Client: The target is a DUF1844 domain-containing protein from Actinomycetota.

Target sequence: MSDESDDFSEPPTDDDFAELDRELQEARARVAEAPVETVITNHAVGLYELAAIHLSASPPDLEAAALAIDAFACLIEGLAGRLGEESSTLEAALANIRMAFVQVKQMTAGEAQAE

Starting antibody Fv: VH: EVQLVQSGPELKKPGASVKVSCKASGYFILDLYINWVRQAPGQGLEWMGWIDIGTGEPTYADDFKGRFVFSLDTSVSTAYLQISSLKAEDTAVYYCERRPFQSNWGQGTLVTVSS VL: DIQVTQSPSSLSASVGDRVTITCITSTDVGLKLNWYQQKPGKVPKLLISGAYILRPGVPSRFSGSGSGTDFTLTISSLQPEDVATYYCLQDYGDSATFGQGTKVEIK

Modelled complex:
Amino acid sequence: MSDESDDFSEPPTDDDFAELDRELQEARARVAEAPVETVITNHAVGLYELAAIHLSASPPDLEAAALAIDAFACLIEGLAGRLGEESSTLEAALANIRMAFVQVKQMTAGEAQAE
Amino acid sequence: EVQLVQSGPELKKPGASVKVSCKASGYFILDLYINWVRQAPGQGLEWMGWIDIGTGEPTYADDFKGRFVFSLDTSVSTAYLQISSLKAEDTAVYYCERRPFQSNWGQGTLVTVSS
Amino acid sequence: DIQVTQSPSSLSASVGDRVTITCITSTDVGLKLNWYQQKPGKVPKLLISGAYILRPGVPSRFSGSGSGTDFTLTISSLQPEDVATYYCLQDYGDSATFGQGTKVEIK
Repeated sequence: MSDESDDFSEPPTDDDFAELDRELQEARARVAEAPVETVITNHAVGLYELAAIHLSASPPDLEAAALAIDAFACLIEGLAGRLGEESSTLEAALANIRMAFVQVKQMTAGEAQAE
Repeated sequence: EVQLVQSGPELKKPGASVKVSCKASGYFILDLYINWVRQAPGQGLEWMGWIDIGTGEPTYADDFKGRFVFSLDTSVSTAYLQISSLKAEDTAVYYCERRPFQSNWGQGTLVTVSS
Repeated sequence: DIQVTQSPSSLSASVGDRVTITCITSTDVGLKLNWYQQKPGKVPKLLISGAYILRPGVPSRFSGSGSGTDFTLTISSLQPEDVATYYCLQDYGDSATFGQGTKVEIK
């Protein structure tokens, strides 16, 4: 990826729109070529990362982390192993981040009981 | 799922340049950063910086501002570390790392700088 | 840059012992503290992220705790395969810093 300016003080030009369109076409091509399980795993990983970001924030954002964990859980549990080789890893990741959530909540003197 | 394969060992003279590659398989649209880490013989790990996969923008640790340049070629899913004006103290193993969920490390590239 | 002081620099313990490694950061990093294991001759491996989040496949005898500036990695019952050097990494904001490492050996 080449370096791009992020100057937001100027409106986009026609050249900026052409560059963005080219980048979008390249991204779509990469998604179409990848196995669908790989693409879905990447999105699941994104939800896990979102949960970790909020859980490790200063201070931790437990409400946002819980929502991200629930979304991650819905995806992993709803697919019931259909992500192939990554399924067991994703299930372990869910269990581990749930445990971390309880520990962080207890550390912050959270009001909800941990299990 | 994602593997990082680095280029082979390099033997260089002081003053030369070297370019280490780090090729990612299974490129994902949600991958954010490639970290570069140095380990001199018998020493600990040193974080050198990262490069943002989406923008190509590098961030360098203070000790690595100057002779060290990170870059990307997204067409081949490869990150690069270039070191110019090599010094004997640059002798080390250089690792690339992808975080967060699948903290995968490349196998390391030994760069030896000797007269 | 944020300084990270890891202690002890080395330790020797018996199989079954509880092992504790600490990291202290120069400024408050919240929960942005990670733990890595590097076995002899191997690439480093992430054990714990965000102070508390155990990586998949890492044995449950490993745990992390702490916040702000004081962090701990605990191995509840040391095993022979845990011989390694352990590093913490703060990754607050747009920087990161490794601790100096703790070499763990079996008596």

Consultant: All structures and binding effects here are computed rather than measured, so they may be mistaken.

Client: Numbering sequentially along each chain, how does VH L30V rank against the starting design?

Consultant: They look equivalent in predicted binding. Leucine in CDR-H1 rests against target G46, while the shorter valine makes no lasting contact, suggesting that this touch contributes little. The starting design remains the template, meaning the best design so far, on which each trial builds.

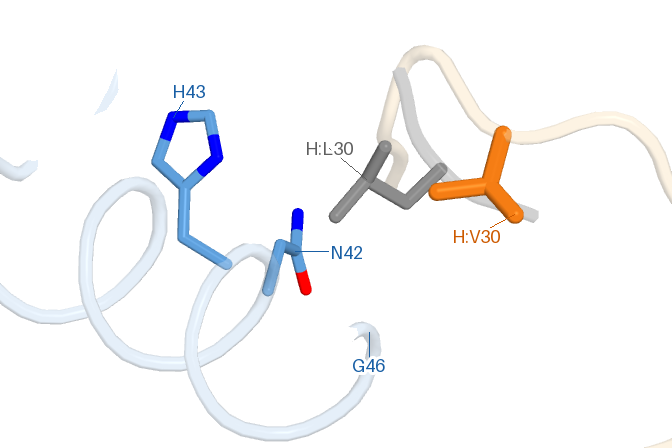
VH L30V is shown near target N42, H43 and G46, with the old side chain gray, the new one orange and target residues blue. Each close-up shows one of several predicted models, with close polar atoms joined by dashes; the text counts only contacts that most of the models share.

Client: Does VH F28L outperform the template?

Consultant: No, predicted performance is on par. Phenylalanine has no stable contact, and leucine only grazes target V104. The pose shifts and VL I53 loses its packing against target I97, with no evident net effect. The template stays.

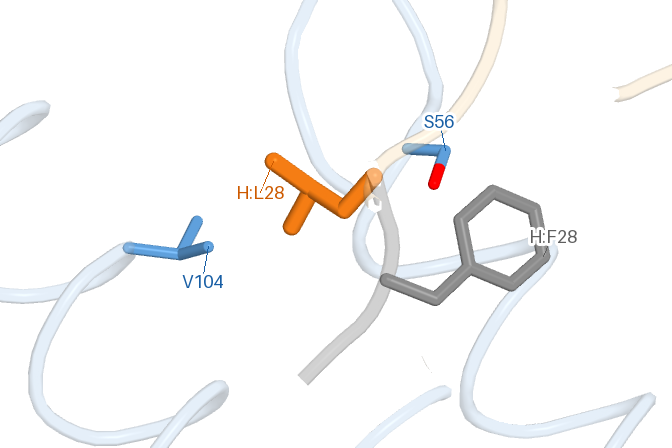
VH F28L is shown near target S56 and V104, with the old binder laid onto the new pose.

Client: Does VH I29Q + VH L30S + VL K32Y bind more or less avidly?

Consultant: Far less avidly, by prediction, so it is dropped. In the template, VH I29 and L30 lie against target H43 and G46 respectively, and VL K32 brushes target S56. The variant has no reliable modelled placement. Making two hydrophobic side chains polar may cost packing, but the bulky tyrosine could also be responsible.

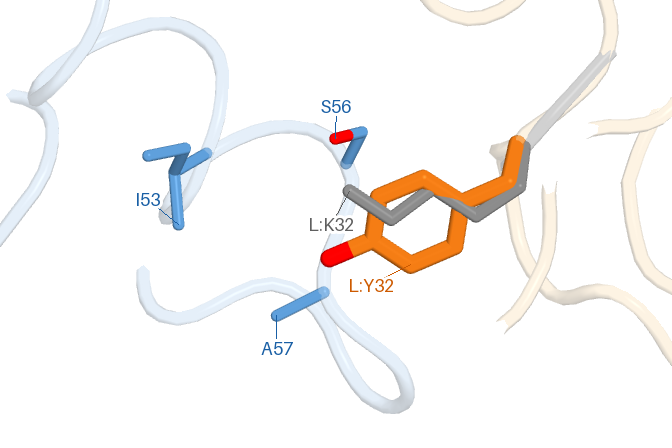
VL K32Y is shown near target I53, S56 and A57, with the variant laid onto the earlier pose.

Client: Stronger or weaker for VH L30M + VH D31S + VL L31I?

Consultant: Much weaker in the prediction, so the template holds. VL L31, in CDR-L1, normally nestles against target S56, V104 and M107, while VH L30 meets target G46 and VH D31 has no steady partner. Isoleucine branches closer to the backbone and might fit the VL site poorly, but the new pose is uncertain and no mutation is isolated.

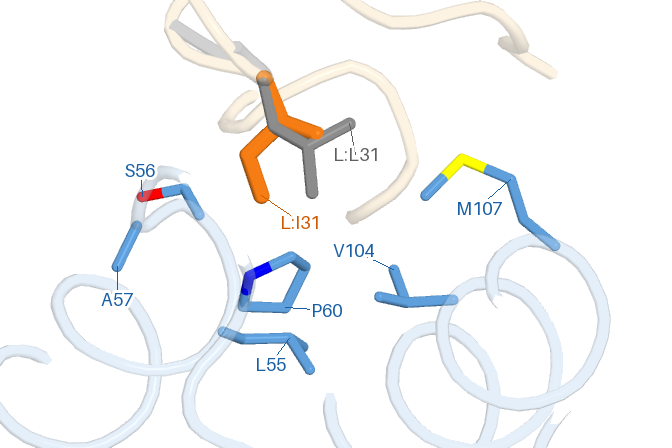
VL L31I is shown near target S56, V104 and M107, with the variant laid onto the earlier pose.

Client: Gain, loss or no change from VH F28Y + VL L31M + VL L54R?

Consultant: A large predicted loss, and none is kept. VH F28 has no regular contact to lose, but VL L31 packs against target S56, V104 and M107, and VL L54 against target N96. Replacing either leucine could plausibly hurt, though without a dependable pose the new contacts are unknown.

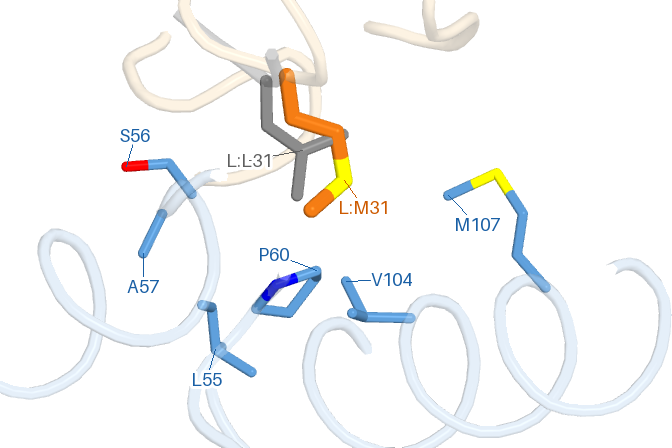
VL L31M is shown near target S56, V104 and M107.

Client: Which binds more strongly, VL Y52Q + VL R55L + VL P56L or the template?

Consultant: The template is predicted to, and it stays. In its CDR-L2, Y52 lies against target A100, Q103 and V104, R55 skims target Y48 and N96, and P56 sits on target A93. Losing aromatic surface or proline's rigidity might unsettle this loop, but the variant cannot be placed well enough to tell.

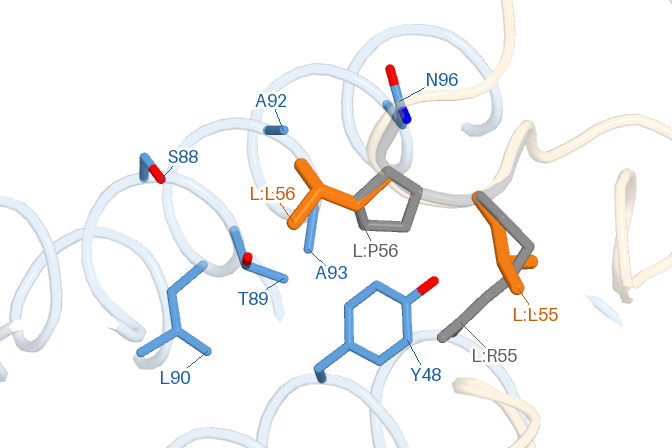
VL R55L + VL P56L is shown near target Y48, A93 and N96, with the variant laid onto the earlier pose.

Client: Is it fair to say that VL K32Q + VL S49M + VL S95T outperforms the template?

Consultant: Yes, in predicted binding, and all three enter the template. Where lysine only brushed target S56, VL Q32 hydrogen-bonds to its backbone. Framework residue VL M49 reaches target A52, which serine did not, while VL position 95 stays out of contact. In CDR-H3, VH F101 gains packing on target G46 and the VH Q102 backbone bonds to target E49, although VL Y52 loses target A100 and V104. The glutamine and methionine are the likeliest contributors, but their effects cannot be separated.

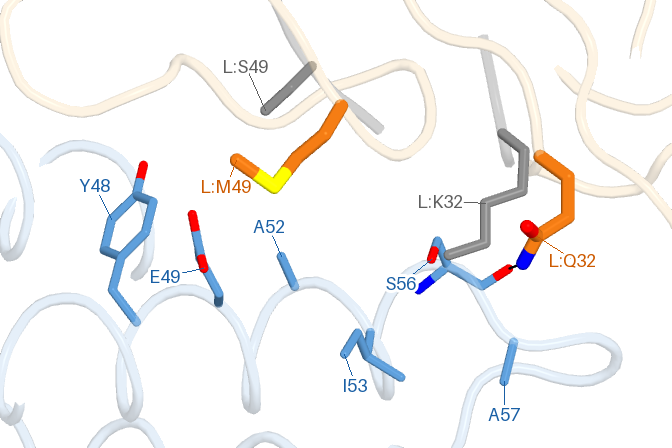
VL K32Q + VL S49M is shown near target A52, I53 and S56.

Client: Is binding more or less avid with VL Y52I?

Consultant: More avid, as modelled, so it joins the template. Tyrosine at this stage packs only against target Q103, whereas isoleucine covers both A100 and Q103. Neighbouring VL I53 also picks up target A100, and VH Q102 hydrogen-bonds to the backbone of target N42. A compact aliphatic side chain probably lets the loop settle closer to this helix.

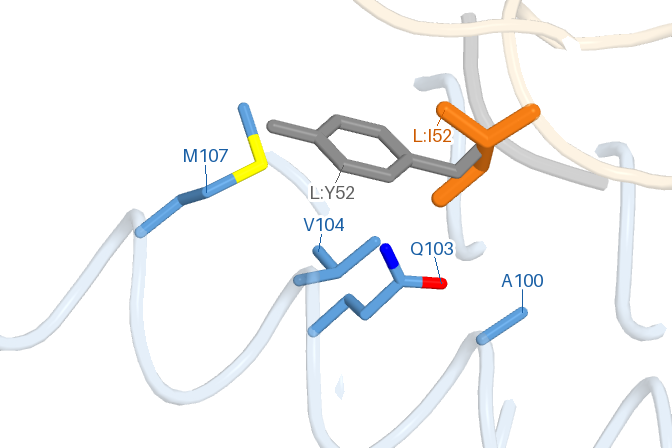
VL Y52I is shown near target A100, Q103, V104 and M107.

Client: Which word suits VH L30I, stronger or weaker?

Consultant: Neither; predicted binding is about equal, and the template is unchanged. By now VH L30 has no lasting target contact, and isoleucine makes none either. The bond from VH Q102 to the target N42 backbone disappears, which suggests it is dispensable.

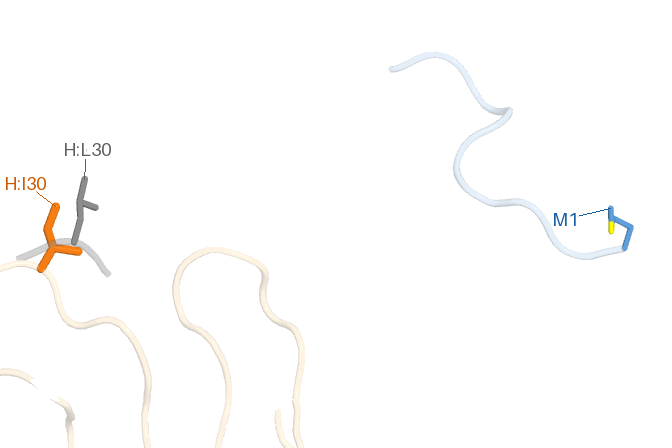
VH L30I is shown with target M1.

Client: Does VH L30I + VL R55Y + VL Y92H bring a gain, a loss or no change?

Consultant: A predicted gain, and all three carry forward. VL R55 has no steady partner in the template, but tyrosine both packs against target E49 and hydrogen-bonds to it, as suits a ring tipped with a hydroxyl. VL H92 grazes target S58 as its predecessor did, VH I30 remains out of contact, and the VH Q102 bond to target N42 again goes. Since VH L30I alone is neutral, the contacts point to VL R55Y, though VL Y92H may share the credit.

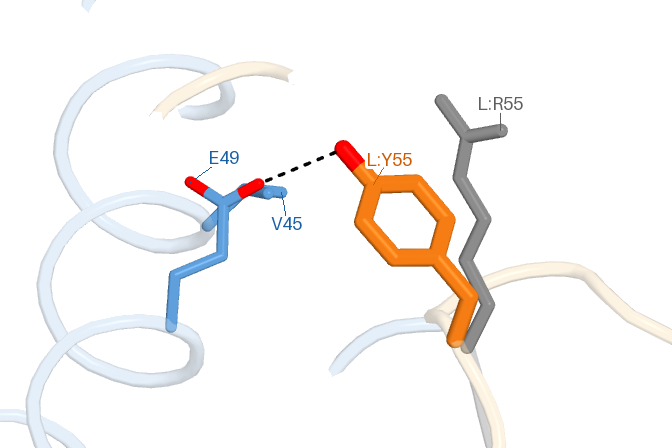
VL R55Y is shown near target V45 and E49.

Client: How does VH Q102T + VL I52L + VL I53M rank against the template?

Consultant: They are predicted to be equivalent, so the template stands. VH T102 keeps the bond to target E49, which uses the binder's backbone. VL L52 retains target Q103 but loses A100, and VL M53 retains target A52, L55, I97 and A100 but loses Y48. VL M49 trades target Y48 for E49, and VH Y27 gains target V31. These similar hydrophobic replacements seem tolerated, although opposing effects could be cancelling.

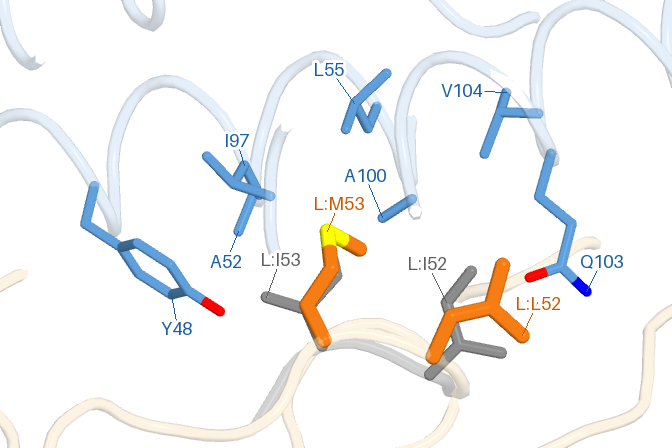
VL I52L + VL I53M is shown near target Y48, A52, L55, I97, A100 and Q103.

Client: Would VL L31E outperform the template?

Consultant: No, it is predicted to underperform by a wide margin and is discarded. Glutamate still meets target S56 and M107 but loses V104, while VH Y27 gains target V31. The likely cost is replacing leucine's hydrophobic packing with a charge that must shed water beside nonpolar residues. This single mutation also strengthens the suspicion about VL L31 in the earlier combinations.

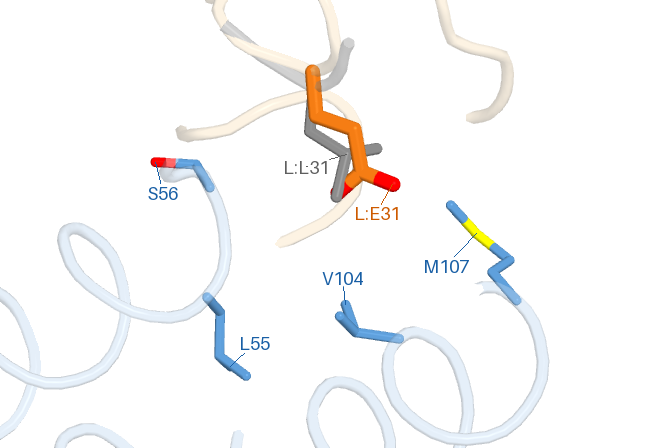
VL L31E is shown near target L55, S56, V104 and M107.

Client: Would VH P100E + VH Q102R + VL L54F bind less or more avidly?

Consultant: Less avidly, according to the prediction, so it is not adopted. VH P100 packs against target I53, whereas glutamate only skims I53 and E49, whose like charge may repel it. VH R102 keeps the backbone bond to target E49 and adds a hydrogen bond to N42 and packing on N42 and V45. VL F54 keeps its backbone bond to target Y48 and adds N96.

Elsewhere, VH Y27 gains target V31 and VH F101 gains a backbone bond to target E49. However, VH F101 and VL Y55 both stop packing against E49, and VL L31 loses target M107. The additions apparently cannot offset disturbed packing at the centre.

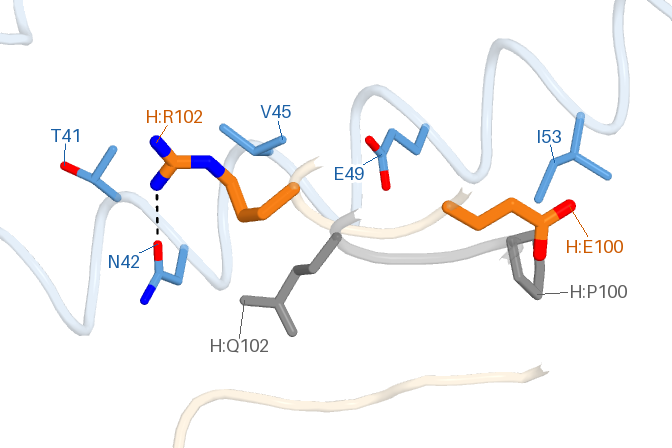
VH P100E + VH Q102R is shown near target N42, V45, E49 and I53.

Client: Is VL G50I stronger or weaker?

Consultant: Far weaker, as computed, so glycine stays. This CDR-L2 glycine lightly touches target S56, while isoleucine presses against A52, L55 and S56. VL M49 gains target E49, but VL L31 loses target V104 and VL I53 loses target L55. The added bulk probably acts as a wedge, making its own contacts at its neighbours' expense.

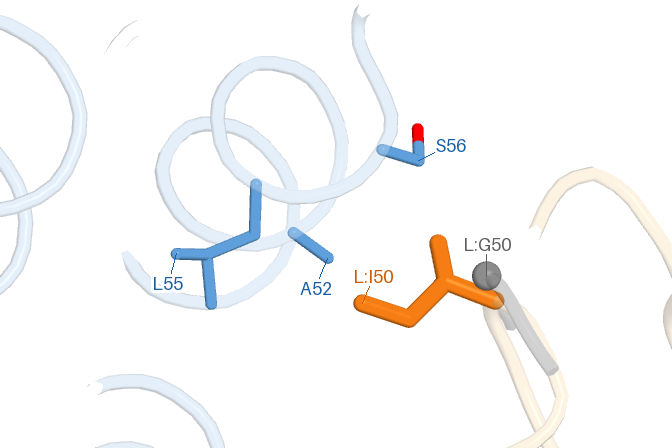
VL G50I is shown near target A52, L55 and S56.

Client: Any gain or loss from VH Y27D?

Consultant: Essentially no predicted change, and the template is retained. Tyrosine only brushes target H43, and aspartate has no persistent contact. VH Q102 regains its bond to the target N42 backbone. This CDR-H1 position seems peripheral enough to accept a charge.

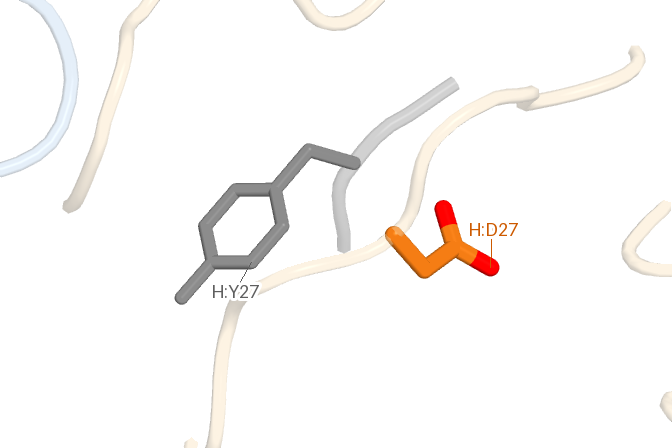
VH Y27D is shown with the old binder laid onto the new pose and no target residue close enough to draw.

Client: Between VL P56W and the template, which binds more strongly?

Consultant: The template is expected to, so proline is kept. It fits against target V45, Y48 and A93. Tryptophan keeps V45 but exchanges the other two for T89 and L90, and VL M49 also loses target Y48. The large ring seems unable to occupy proline's niche, and the loop may lose some rigidity too.

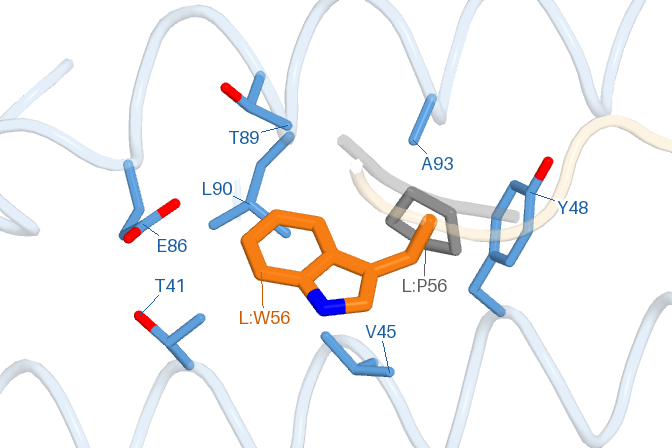
VL P56W is shown near target V45, Y48, T89, L90 and A93.

Client: Does VH P100N + VL V29D + VL L31W do better than the template?

Consultant: No, its predicted binding is far poorer, and it is set aside. VH N100 gives up proline's packing on target I53 and merely grazes E49. VL D29 skims target S58, as valine did. VL W31 keeps target S56 and M107 but swaps V104 for P60. VH F101 gains a backbone bond to target E49 yet loses L50, and VL I53 loses target A100. Disrupted hydrophobic packing on both chains is a plausible cause, though no single mutation can be blamed.

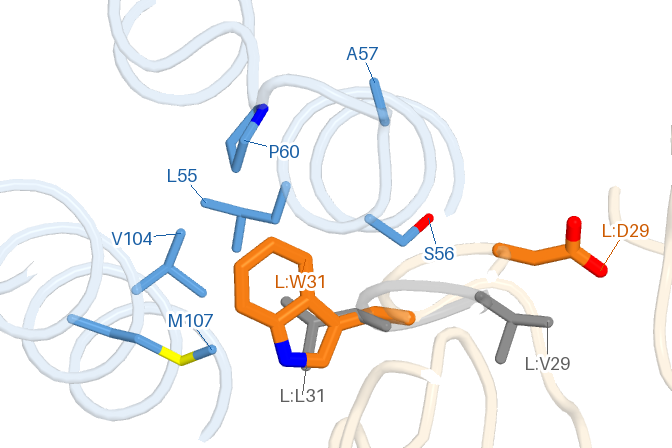
VL V29D + VL L31W is shown near target S56, P60, V104 and M107.

Client: Which design comes out best overall?

Consultant: The one carrying VH L30I + VL K32Q + VL S49M + VL Y52I + VL R55Y + VL Y92H + VL S95T. It is predicted to bind far better than the starting design, and its interface is modelled with confidence.

Final sequence: VH: EVQLVQSGPELKKPGASVKVSCKASGYFIIDLYINWVRQAPGQGLEWMGWIDIGTGEPTYADDFKGRFVFSLDTSVSTAYLQISSLKAEDTAVYYCERRPFQSNWGQGTLVTVSS VL: DIQVTQSPSSLSASVGDRVTITCITSTDVGLQLNWYQQKPGKVPKLLIMGAIILYPGVPSRFSGSGSGTDFTLTISSLQPEDVATYYCLQDHGDTATFGQGTKVEIK

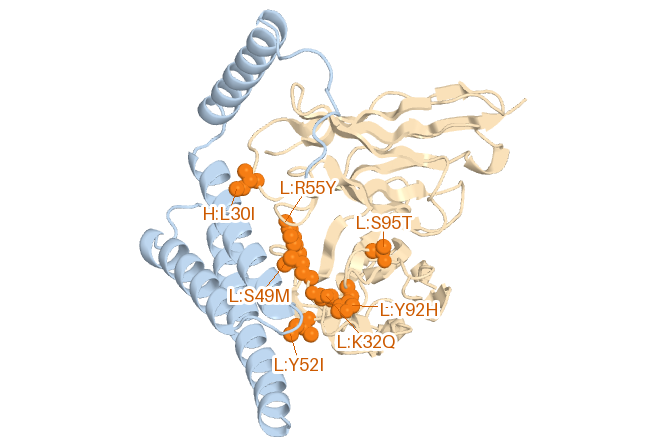
The whole final complex is shown with the target pale blue, the binder pale orange and side chains that differ from the start as orange spheres.

Client: What does this target want from a binder?

Consultant: The predictions favor modestly sized hydrophobic side chains against its helices, largely from CDR-L2 and its surroundings. VL I53 spans target Y48, A52, L55, I97 and A100, VL I52 covers target A100 and Q103, and VL M49 lies on target Y48 and A52. VL P56 fits target V45, Y48 and A93, and VL L31 meets target S56, V104 and M107. From CDR-H3, VH P100 rests on target I53, and the VH F101 ring covers target G46, E49, L50 and I53.

They also favor neutral hydrogen-bonding partners: VL Q32 for the target S56 backbone and VL Y55 for target E49, supported by backbone bonds from VH Q102 to target E49 and from VL L54 to target Y48. The single mutations in CDR-H1 matter little.

They argue against charge at VL position 31 and bulk at VL positions 50 and 56. Other replacements of VL L31, and those of VH P100, also look risky, though that evidence comes only from combinations. Extra contacts are not expected to help when they displace the packing already there.